# Designing a nanobody against uroporphyrinogen III synthase HEM4

The target is uroporphyrinogen III synthase HEM4 from Alphaproteobacteria.

Target sequence: MNRKGLSLLMTRPLSAAQRFVDLLPSEMCRELPIIYSPLMEIAPLQGLIDLGGIDAVIFTSGEGVRVASAAQPLRLRAYCVGERTASAACEAGWSAQFVGDTADTLVEALLASRPSGKLLHLHGEYTRGAVAERLSEGGVSCSGQAIYRQALCPLSAEAEAALTAQIPLIVPLFSPRTAAHFDSLCPEKAHLSLIAMSDAVAEAMPRLQSRVRHVSKFPTAEAMAELVCDVAAALLRVETKPPED

Starting nanobody (VHH), numbered sequentially along the chain: QVKLEESGGGSVQTGGSLRLTCAASGRTYSINTMGWFRQAPGKEREFVSGIDGINDSTGYADSVKGRFTISRDNAKNTVDLQMNSLKPEDTAIYYCAASRPPYLSKSEEKYEYWGQGTQVTVSS

Modelled complex:
């Protein structure tokens, strides 16, 4: 427990928030209470995931892997964006391959290598990059299917109370969509130290943007964890100077 | 991170056959293209055969086409090189190589991971 009453407010889906907290030093976790308020949850869509006639799938997020793996037993070759997505697919039994760090690099790689057969991009209800369209236009047969949605959630009761009571909160924000939702929910007088993963995240908060203390130089969880630690240390620092004579 | 181990080398007479195996371990989802290079005494290391990580298409050096066959087993994370109709000029140390990009390349600088090599000796 710290003397400043400072807490960390985590707004990522619970599992992702816990993974992020695991990057923080154990000493900090003991000193810094953590309030979890997931502002999005992953809800599977009800459509049948039929992989008959599909030669490989594309995953652009770990959420797609988890939903597809839970919904049906087939495990095909899976081209993945990001190493975490590839690792998750491998652990779930897919023949996973890390193909690029972004949807753009995955599309470029698949257009260059031109796999045969029919591909299926299994993605969230809202998706960017037009992966299936771009591949098909380039001659690589691919369709897309939304298999989950990212449902916006209200603040948890604990988070709402903390914001209303103006408890000093460090609030790391990782995506523009979550940041925009937080911006719409946050009381005007909340006592915040905002950390944005990128300029795009900061810009998604028209009400709160001028209050962003830090924008991460690198869009990685490790860089965000370092910033959280730096901000927490600065805010928790007890002034230590020699007694005045 | 990724480890490549070759096996199956040895000595054989002209016209004989050998099967090399390369087993990948570690973070195998991080590699896409796998292949074989070889280095004969006093010569530069040269491309022998490769298999594209995306479409499984194969490439061969002209000197081995029709005699060597590369195959991949994704379940075992292995790549095999079946070498038939061996000639004395095939004598070399054979190296397994792998790359993160999915592109098949004949250029050794495109391959990030390398095995220790296995000796193949073809006697008259």
């Amino acid at each position: 427990m710290n003397r400043k009453g400072l807490s960390l407010l985590m707004t990522r889906p619970l599992s992702a928030a816990q993974r992020f907290v695991d990057l923080l030093p154990s000493e900090m976790c003991r000193e810094l209470p953590i309030i979890y308020s997931p502002l999005m949850e992953i809800a599977p869509l009800q459509g049948l995931i039929d992989l008959g006639g599909i030669d490989a799938v594309i995953f652009t997020s770990g959420e797609g892997v988890r939903v597809a793996s839970a919904a049906q037993p087939l495990r095909l070759r899976a081209y993945c964006v990001g190493e975490r997505t590839a690792s998750a697919a491998c652990e779930a039994g897919w023949s996973a391959q890390f193909v690029g760090d972004t949807a753009d690099t995955l599309v470029e790689a698949l257009l260059a290598s031109r796999p045969s057969g029919k591909l299926l991009h299994l993605h969230g209800e809202y998706t960017r990059g037009a992966v299936a369209e771009r591949l098909s236009e380039g001659g690589v047969s691919c369709s897309g299917q939304a298999i989950y949605r990212q449902a916006l959630c209200p603040l948890s009761a604990e988070a709402e109370a903390a914001l209303t009571a103006q408890i000093p909160l460090i609030v790391p924000l990782f995506s523009p969509r979550t940041a925009a939702h937080f911006d719409s929910l946050c009381p005007e007088k909340a006592h915040l130290s905002l950390i944005a993963m990128s300029d795009a995240v900061a810009e998604a908060m028209p009400r709160l943007q001028s209050r962003v203390r830090h924008v991460s130089k690198f869009p990685t969880a490790e860089a965000m964890a370092e910033l959280v630690c730096d901000v927490a240390a600065a805010l928790l620092r007890v002034e230590t100077k020699p007694p005045e004579d | 991170q990724v480890k490549l181990e070759e096996s199956g080398g040895g000595s054989v007479q002209t016209g004989g056959s050998l099967r090399l195996t390369c087993a990948a371990s570690g973070r195998t989802y991080s590699i896409n293209t796998m292949g074989w290079f070889r280095q004969a005494p006093g010569k530069e290391r040269e491309f022998v055969s490769g298999i594209d990580g995306i479409n499984d298409s194969t490439g061969y050096a002209d000197s081995v086409k029709g005699r060597f066959t590369i195959s991949r087993d994704n379940a075992k994370n292995t790549v095999d090189l079946q070498m038939n109709s061996l000639k004395p000029e095939d004598t070399a140390i054979y190296y397994c190589a792998a790359s993160r990009p999915p592109y098949l390349s004949k250029s050794e600088e495109k391959y990030e991971y390398w095995g220790q090599g296995t000796q193949v000796t073809v006697s008259s």

All structures and outcomes described here are computed predictions, and none has been measured in an experiment.

## The CDR3 loop

The first variant, Tyr103Leu in the binder's CDR3, is predicted to be helpful. The starting design cannot be placed reliably on the target, whereas the variant settles into a position where Leu103 rests against the target's Ala112, in a helix. Leucine is smaller than tyrosine and has no hydroxyl to satisfy, so it plausibly suits the small nonpolar surface of an alanine. With no dependable starting complex, however, the fit of the tyrosine cannot be examined. The variant becomes the incumbent, the best design so far, on which further replacements are made.

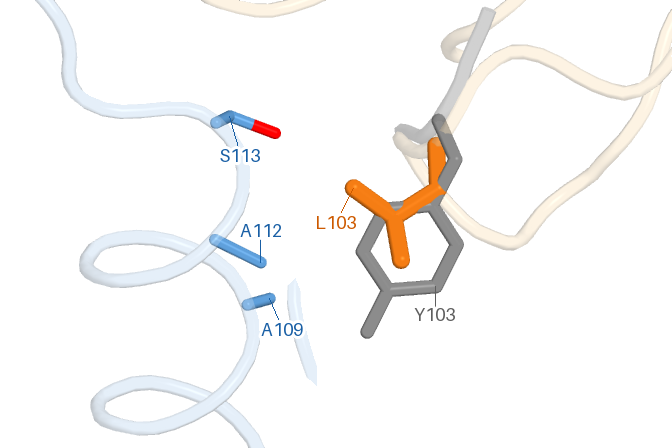
Tyr103Leu is shown near the target's Ala109, Ala112 and Ser113, with the old side chain in gray, the new one in orange and target residues in blue. These views use one predicted model apiece and draw its polar contacts as dashes; the text follows the consensus of the predictions, so the two can differ.

Arg100His, also in CDR3, is superior by the score. Arg100 forms a salt bridge with the target's Glu83 and lies against its Phe98. Histidine gives up the salt bridge, stays against Phe98 and adds a hydrogen bond to that residue's backbone. Elsewhere, the binder's Tyr29 comes into contact with Glu83 and its Asp56 pairs with the target's Arg77, while its Pro102 leaves the target's Ala109. The shorter side chain may let the neighboring loops seat better, which would repay the lost charge pair. His100 is carried forward.

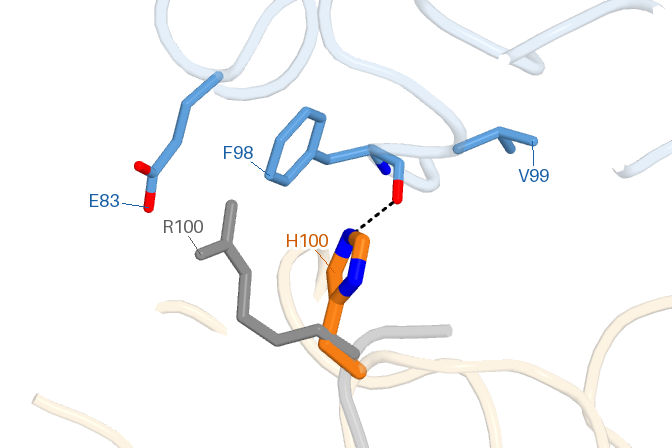
Arg100His is shown with the target's Glu83, Phe98 and Val99.

Pro102Leu, two positions along the same loop, is expected to reduce affinity. Pro102 only grazes the target's Ser113, and leucine reaches Ala109 instead. That new contact comes with changes in CDR2. The binder's Ile54 loses touch with the target's Val99 and Leu110, and its Asn55 trades a hydrogen bond to the backbone of the target's Ser113 for contacts farther along, at Arg114, Pro115 and Ser116. The likely cost is this displacement of CDR2 from a nonpolar patch. The incumbent keeps its proline.

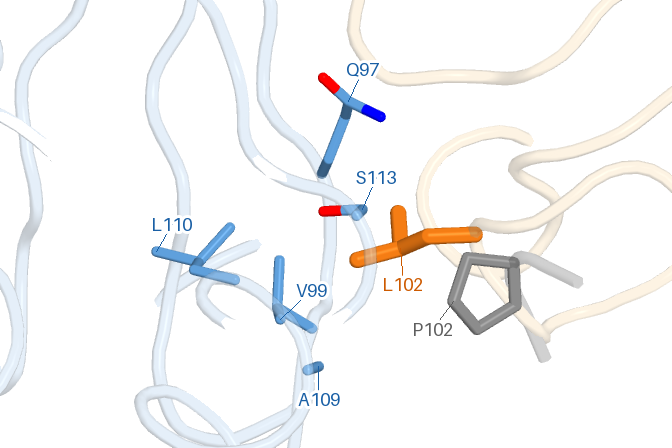
Pro102Leu is shown among the target's Gln97, Val99, Ala109, Leu110 and Ser113.

## CDR1 and CDR2 against the target's strands and helices

The double variant Arg27Tyr/Gly53Ser is far inferior by the score, and it yields no reliable complex. In the incumbent, Arg27 of CDR1 lies against the target's Glu83 and forms a salt bridge with it, while Gly53 of CDR2 makes backbone hydrogen bonds to the target's Arg77 and Gln97. Tyrosine cannot supply the positive charge, and serine adds a side chain where the backbone approaches the target closely. Either could matter, and the two effects cannot be separated here. Neither replacement is kept.

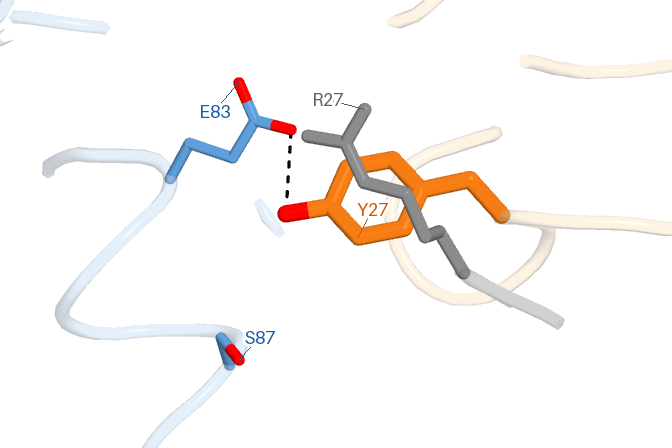
Arg27Tyr, one replacement of the pair, is shown with the target's Glu83 and Ser87.

Asn32Pro in CDR1 is predicted to be very harmful. Asn32 hydrogen-bonds to the target's Gln97 and to the backbone of Phe98, both in a strand, and without it the binder has no well-defined position. An asparagine amide can both donate and accept hydrogen bonds, which makes it a good partner for the polar groups along a strand. Proline lacks that amide and also restricts the backbone, so the loss may involve both the bonds and the shape of the loop. Asn32 stays.

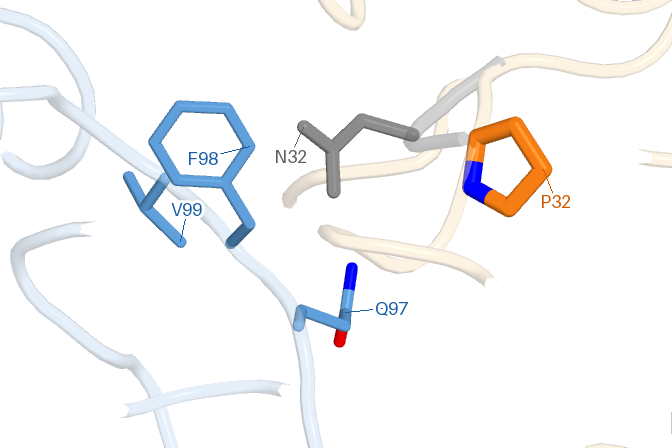
Asn32Pro, with the variant laid onto the earlier design's pose, is shown beside the target's Gln97, Phe98 and Val99.

Tyr29Val, in the same loop, is expected to reduce affinity sharply, and again the docking becomes uncertain. Tyr29 spreads across the target's Glu83, Ala86, Ser87 and Cys90 in a helix and reaches Ala96 in a strand. Its backbone also hydrogen-bonds to the backbone of the target's Phe98. Valine could in principle keep that bond, but it is much too short to cover the same surface. The result suggests that the large ring anchors CDR1 between helix and strand, and the incumbent retains it.

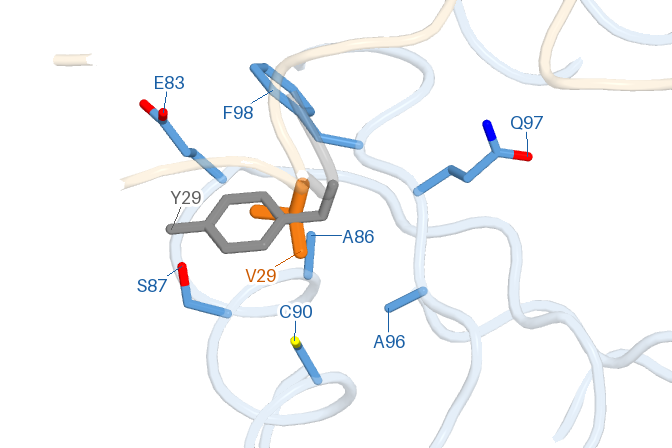
Tyr29Val is shown with the target's Glu83, Ala86, Ser87, Cys90, Ala96, Gln97 and Phe98.

In CDR2, Asn55Gln is far inferior by the score. Asn55 sits against the target's Ser113 and hydrogen-bonds to its backbone, whereas the glutamine variant cannot be placed with any certainty. Glutamine offers the same amide group, only one methylene farther from the main chain. Having the same chemistry is therefore not enough, and the position probably depends on asparagine's exact reach or on the loop conformation it allows. The replacement is dropped.

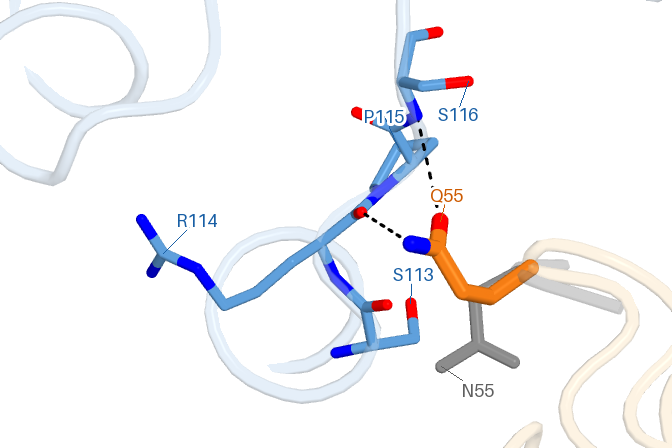
Asn55Gln is shown beside the target's Ser113, Arg114, Pro115 and Ser116.

Back in CDR1, Ser30Leu is expected to enhance affinity. Ser30 hydrogen-bonds to the target's Glu83, and leucine exchanges that bond for close contact with the same residue. A nonpolar side chain beside an acid may seem a poor match, but glutamate has a hydrocarbon stem below its charged tip. Covering that stem may be worth more than a hydrogen bond that water could supply equally well. The variant becomes the incumbent, adding Leu30 to His100 and Leu103.

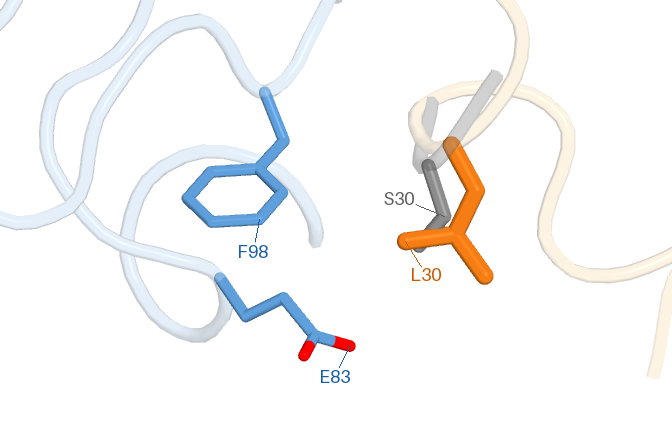
Ser30Leu is shown with the target's Glu83 and Phe98.

## CDR2 and CDR3 around the target's Ser113

Ile54Tyr/Pro102Trp, which enlarges a residue in each of these loops, is predicted to be strongly harmful. No dependable binding arrangement remains. In the incumbent, Ile54 makes a backbone hydrogen bond to the target's Tyr79 and nestles among Tyr79, Ser113 and Pro115, while Pro102 just brushes Ser113. Two large aromatic rings may overcrowd this region, although the pair does not reveal which replacement is responsible. Both are discarded.

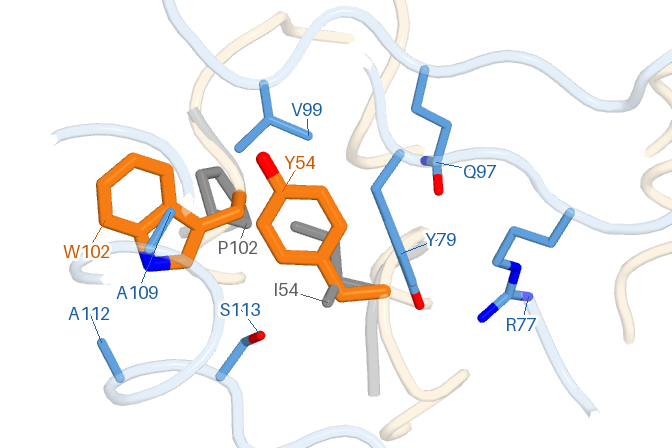
Ile54Tyr/Pro102Trp is shown with the target's Arg77, Tyr79, Gln97, Val99, Ala109, Ala112 and Ser113.

Asn55Pro in CDR2 is expected to reduce affinity greatly, and it leaves the binder without a credible position on the target. Proline has neither a side-chain amide nor a backbone NH, so it cannot donate a hydrogen bond to the backbone of the target's Ser113. Its ring may also distort the loop next to Ile54. As with glutamine, the result points to a need for the particular geometry of Asn55, which remains in place.

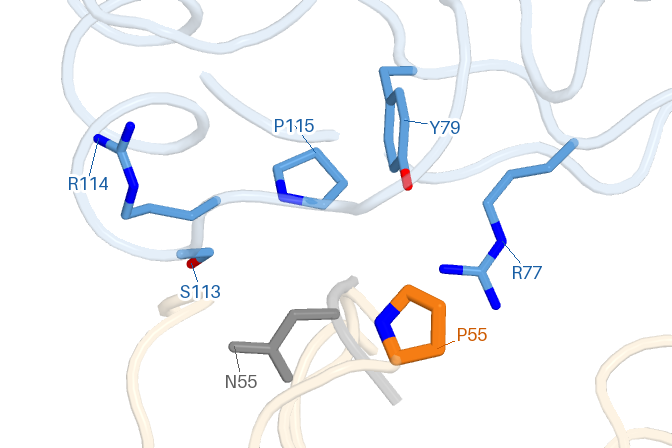
Asn55Pro is shown with the target's Arg77, Tyr79, Ser113, Arg114 and Pro115.

Gly53Phe/Lys106Arg, with one replacement in CDR2 and one in CDR3, is superior by the score. Gly53 makes a backbone hydrogen bond to the target's Gln97, whereas Phe53 only skims Gln97 and Arg77. Neither lysine nor arginine at binder position 106 has a lasting contact with the target. In addition, His100 loses its hydrogen bond to the backbone of the target's Phe98, and the framework residue Arg72 comes near the like-charged target residue Arg77.

These contacts do not explain the gain, and neither replacement can be credited alone. The variant does show that glycine is not indispensable at position 53. Both replacements pass into the new incumbent.

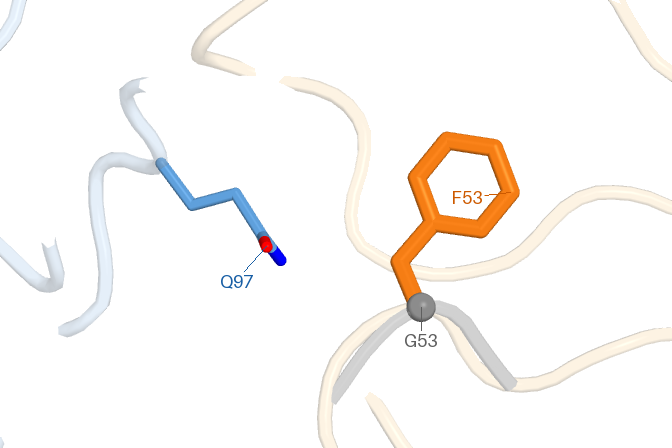
Gly53Phe, one replacement of the pair, is shown beside the target's Gln97.

Made on this new incumbent, Asn55Pro is again far inferior by the score. This time there is a modelled complex to inspect. Pro55 still rests against the target's Ser113, but the hydrogen bond to that residue's backbone is gone. The neighboring Ile54 also loses its backbone hydrogen bonds to the target's Arg77 and Tyr79. The pattern suggests that Asn55 both bonds to the target and helps hold CDR2 in a shape that lets its main chain meet the strand. The incumbent is unchanged.

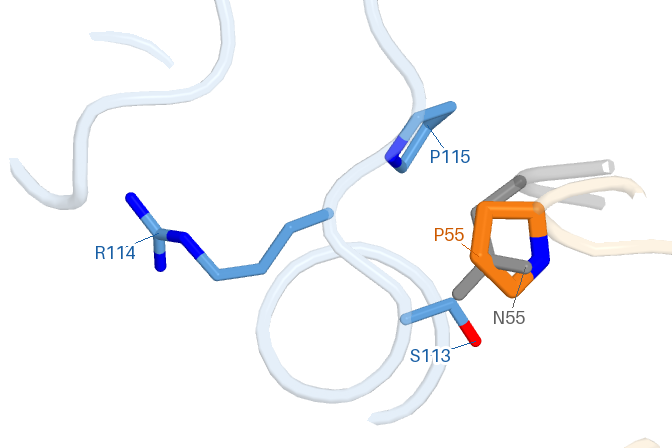
Asn55Pro is shown against the target's Ser113, Arg114 and Pro115.

Pro102Val in CDR3 is predicted to be harmless, with about the same standing as the incumbent. Valine exchanges proline's faint contact with the target's Ser113 for contact with Ala109, and the binder's Phe53 gains a backbone hydrogen bond to the target's Arg77. Leucine also reaches Ala109, but valine does so without loosening the contacts of Ile54. The smaller side chain may simply fit better, although the two are tested on different incumbents. In neither case does reaching Ala109 bring a net benefit, and Pro102 is retained.

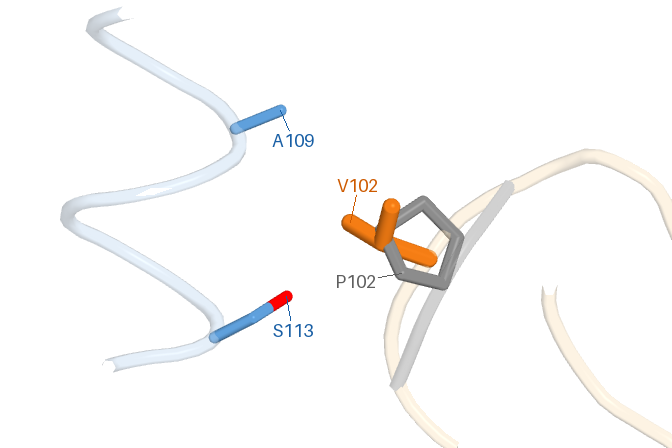
Pro102Val is shown with the target's Ala109 and Ser113.

Asn55His in CDR2 is predicted to be highly harmful. The contact and hydrogen bond that Asn55 makes with the target's Ser113 give way to a complex too uncertain to interpret. Histidine can donate a hydrogen bond, but from a bulkier, rigid ring. Together with glutamine and proline, it supports the inference that this site is selective for size and shape as well as polarity. It is not adopted.

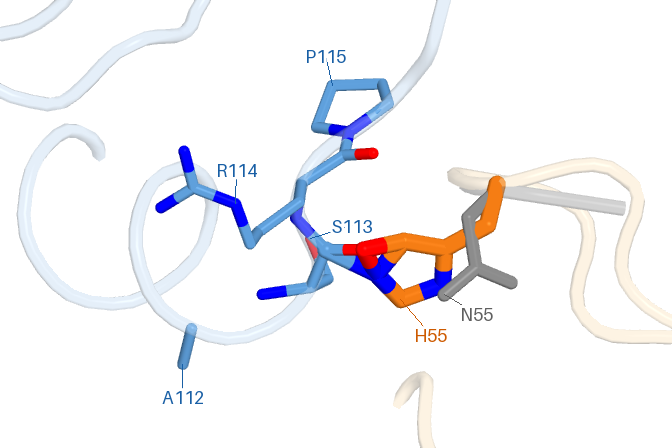
Asn55His is shown near the target's Ala112, Ser113, Arg114 and Pro115.

The combination Asn55Pro/Pro102Val is expected to reduce affinity steeply, and no trustworthy placement emerges. It replaces both the hydrogen-bonding asparagine and the lightly touching proline beside the target's Ser113. Each replacement has been tested alone on this incumbent, where Pro102Val makes little difference and Asn55Pro is very costly. Pro55 is thus the probable cause, and valine does not compensate for it. The incumbent stands.

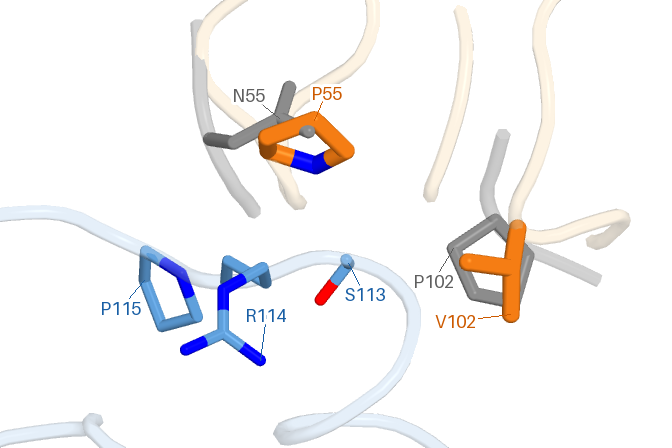
Asn55Pro/Pro102Val is shown with the target's Ser113, Arg114 and Pro115.

Asn55Pro/His100Arg, which restores the original residue at position 100, is far inferior by the score and also fails to dock convincingly. In the incumbent, Asn55 bonds to the backbone of the target's Ser113 and His100 lies against its Phe98. Arginine might in principle regain its salt bridge to the target's Glu83, but it provides no rescue. Since Asn55Pro alone is enough for a large loss, the variant says little more about position 100. Neither replacement is carried forward.

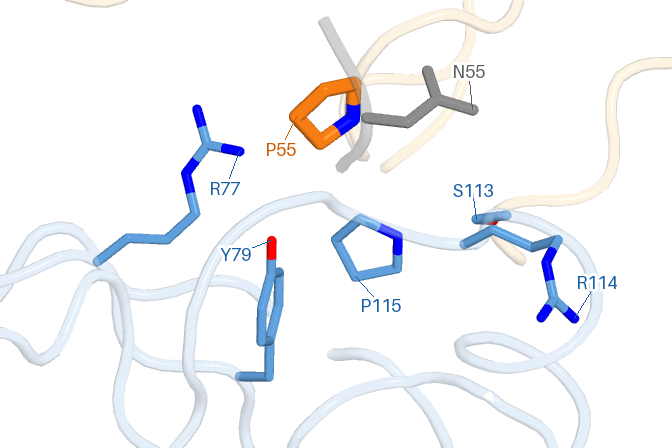
Asn55Pro, one replacement of the pair, is shown with the target's Arg77, Tyr79, Ser113, Arg114 and Pro115.

## The whole interface

The best design overall carries Ser30Leu/Gly53Phe/Arg100His/Tyr103Leu/Lys106Arg. It is far superior to the starting nanobody by the score, although its interface is predicted with only moderate confidence.

Final sequence: QVKLEESGGGSVQTGGSLRLTCAASGRTYLINTMGWFRQAPGKEREFVSGIDFINDSTGYADSVKGRFTISRDNAKNTVDLQMNSLKPEDTAIYYCAASHPPLLSRSEEKYEYWGQGTQVTVSS

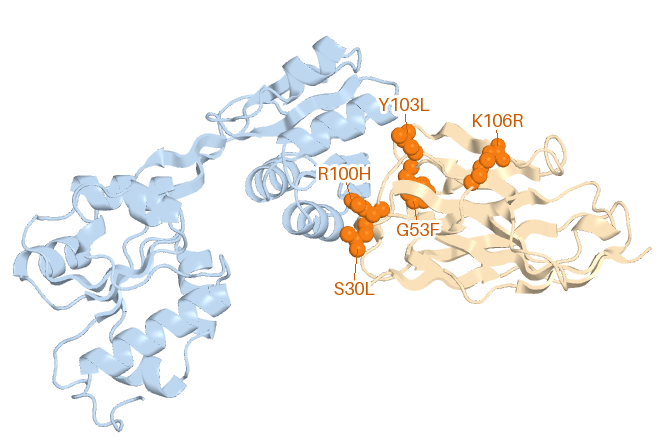
The whole final complex is shown with the target in pale blue, the binder in pale orange and the side chains that differ from the start as orange spheres.

## What the target wants from a binder

Around the target's Glu83 and Phe98, the predictions favor a large aromatic residue at binder position 29, spanning helix and strand, and an asparagine at 32 that bonds to Gln97 and the Phe98 backbone. Leucine at 30 and histidine at 100 are preferred to the serine and arginine that bond directly to Glu83. Arg27 supplies a salt bridge to that acid, although its value is not tested alone.

On the other side, the predictions favor asparagine at binder position 55 against the target's Ser113, and leucine at 103 against Ala112 and Ser113. Ile54 provides a branched nonpolar side chain among the target's Tyr79, Val99, Leu110 and Pro115, with its backbone bonded to Arg77 and Tyr79, and Asp56 adds a negative charge opposite Arg77. Binder position 102 accepts a compact residue, either proline or valine.

The predictions argue against shrinking Tyr29 to valine, placing proline at 32, putting leucine at 102, or exchanging Asn55 for glutamine, histidine or proline. Paired aromatics at 54 and 102, and tyrosine at 27 together with serine at 53, are also disfavored. Overall, they favor nonpolar contact added where it leaves the anchoring residues of CDR1 and CDR2 in place.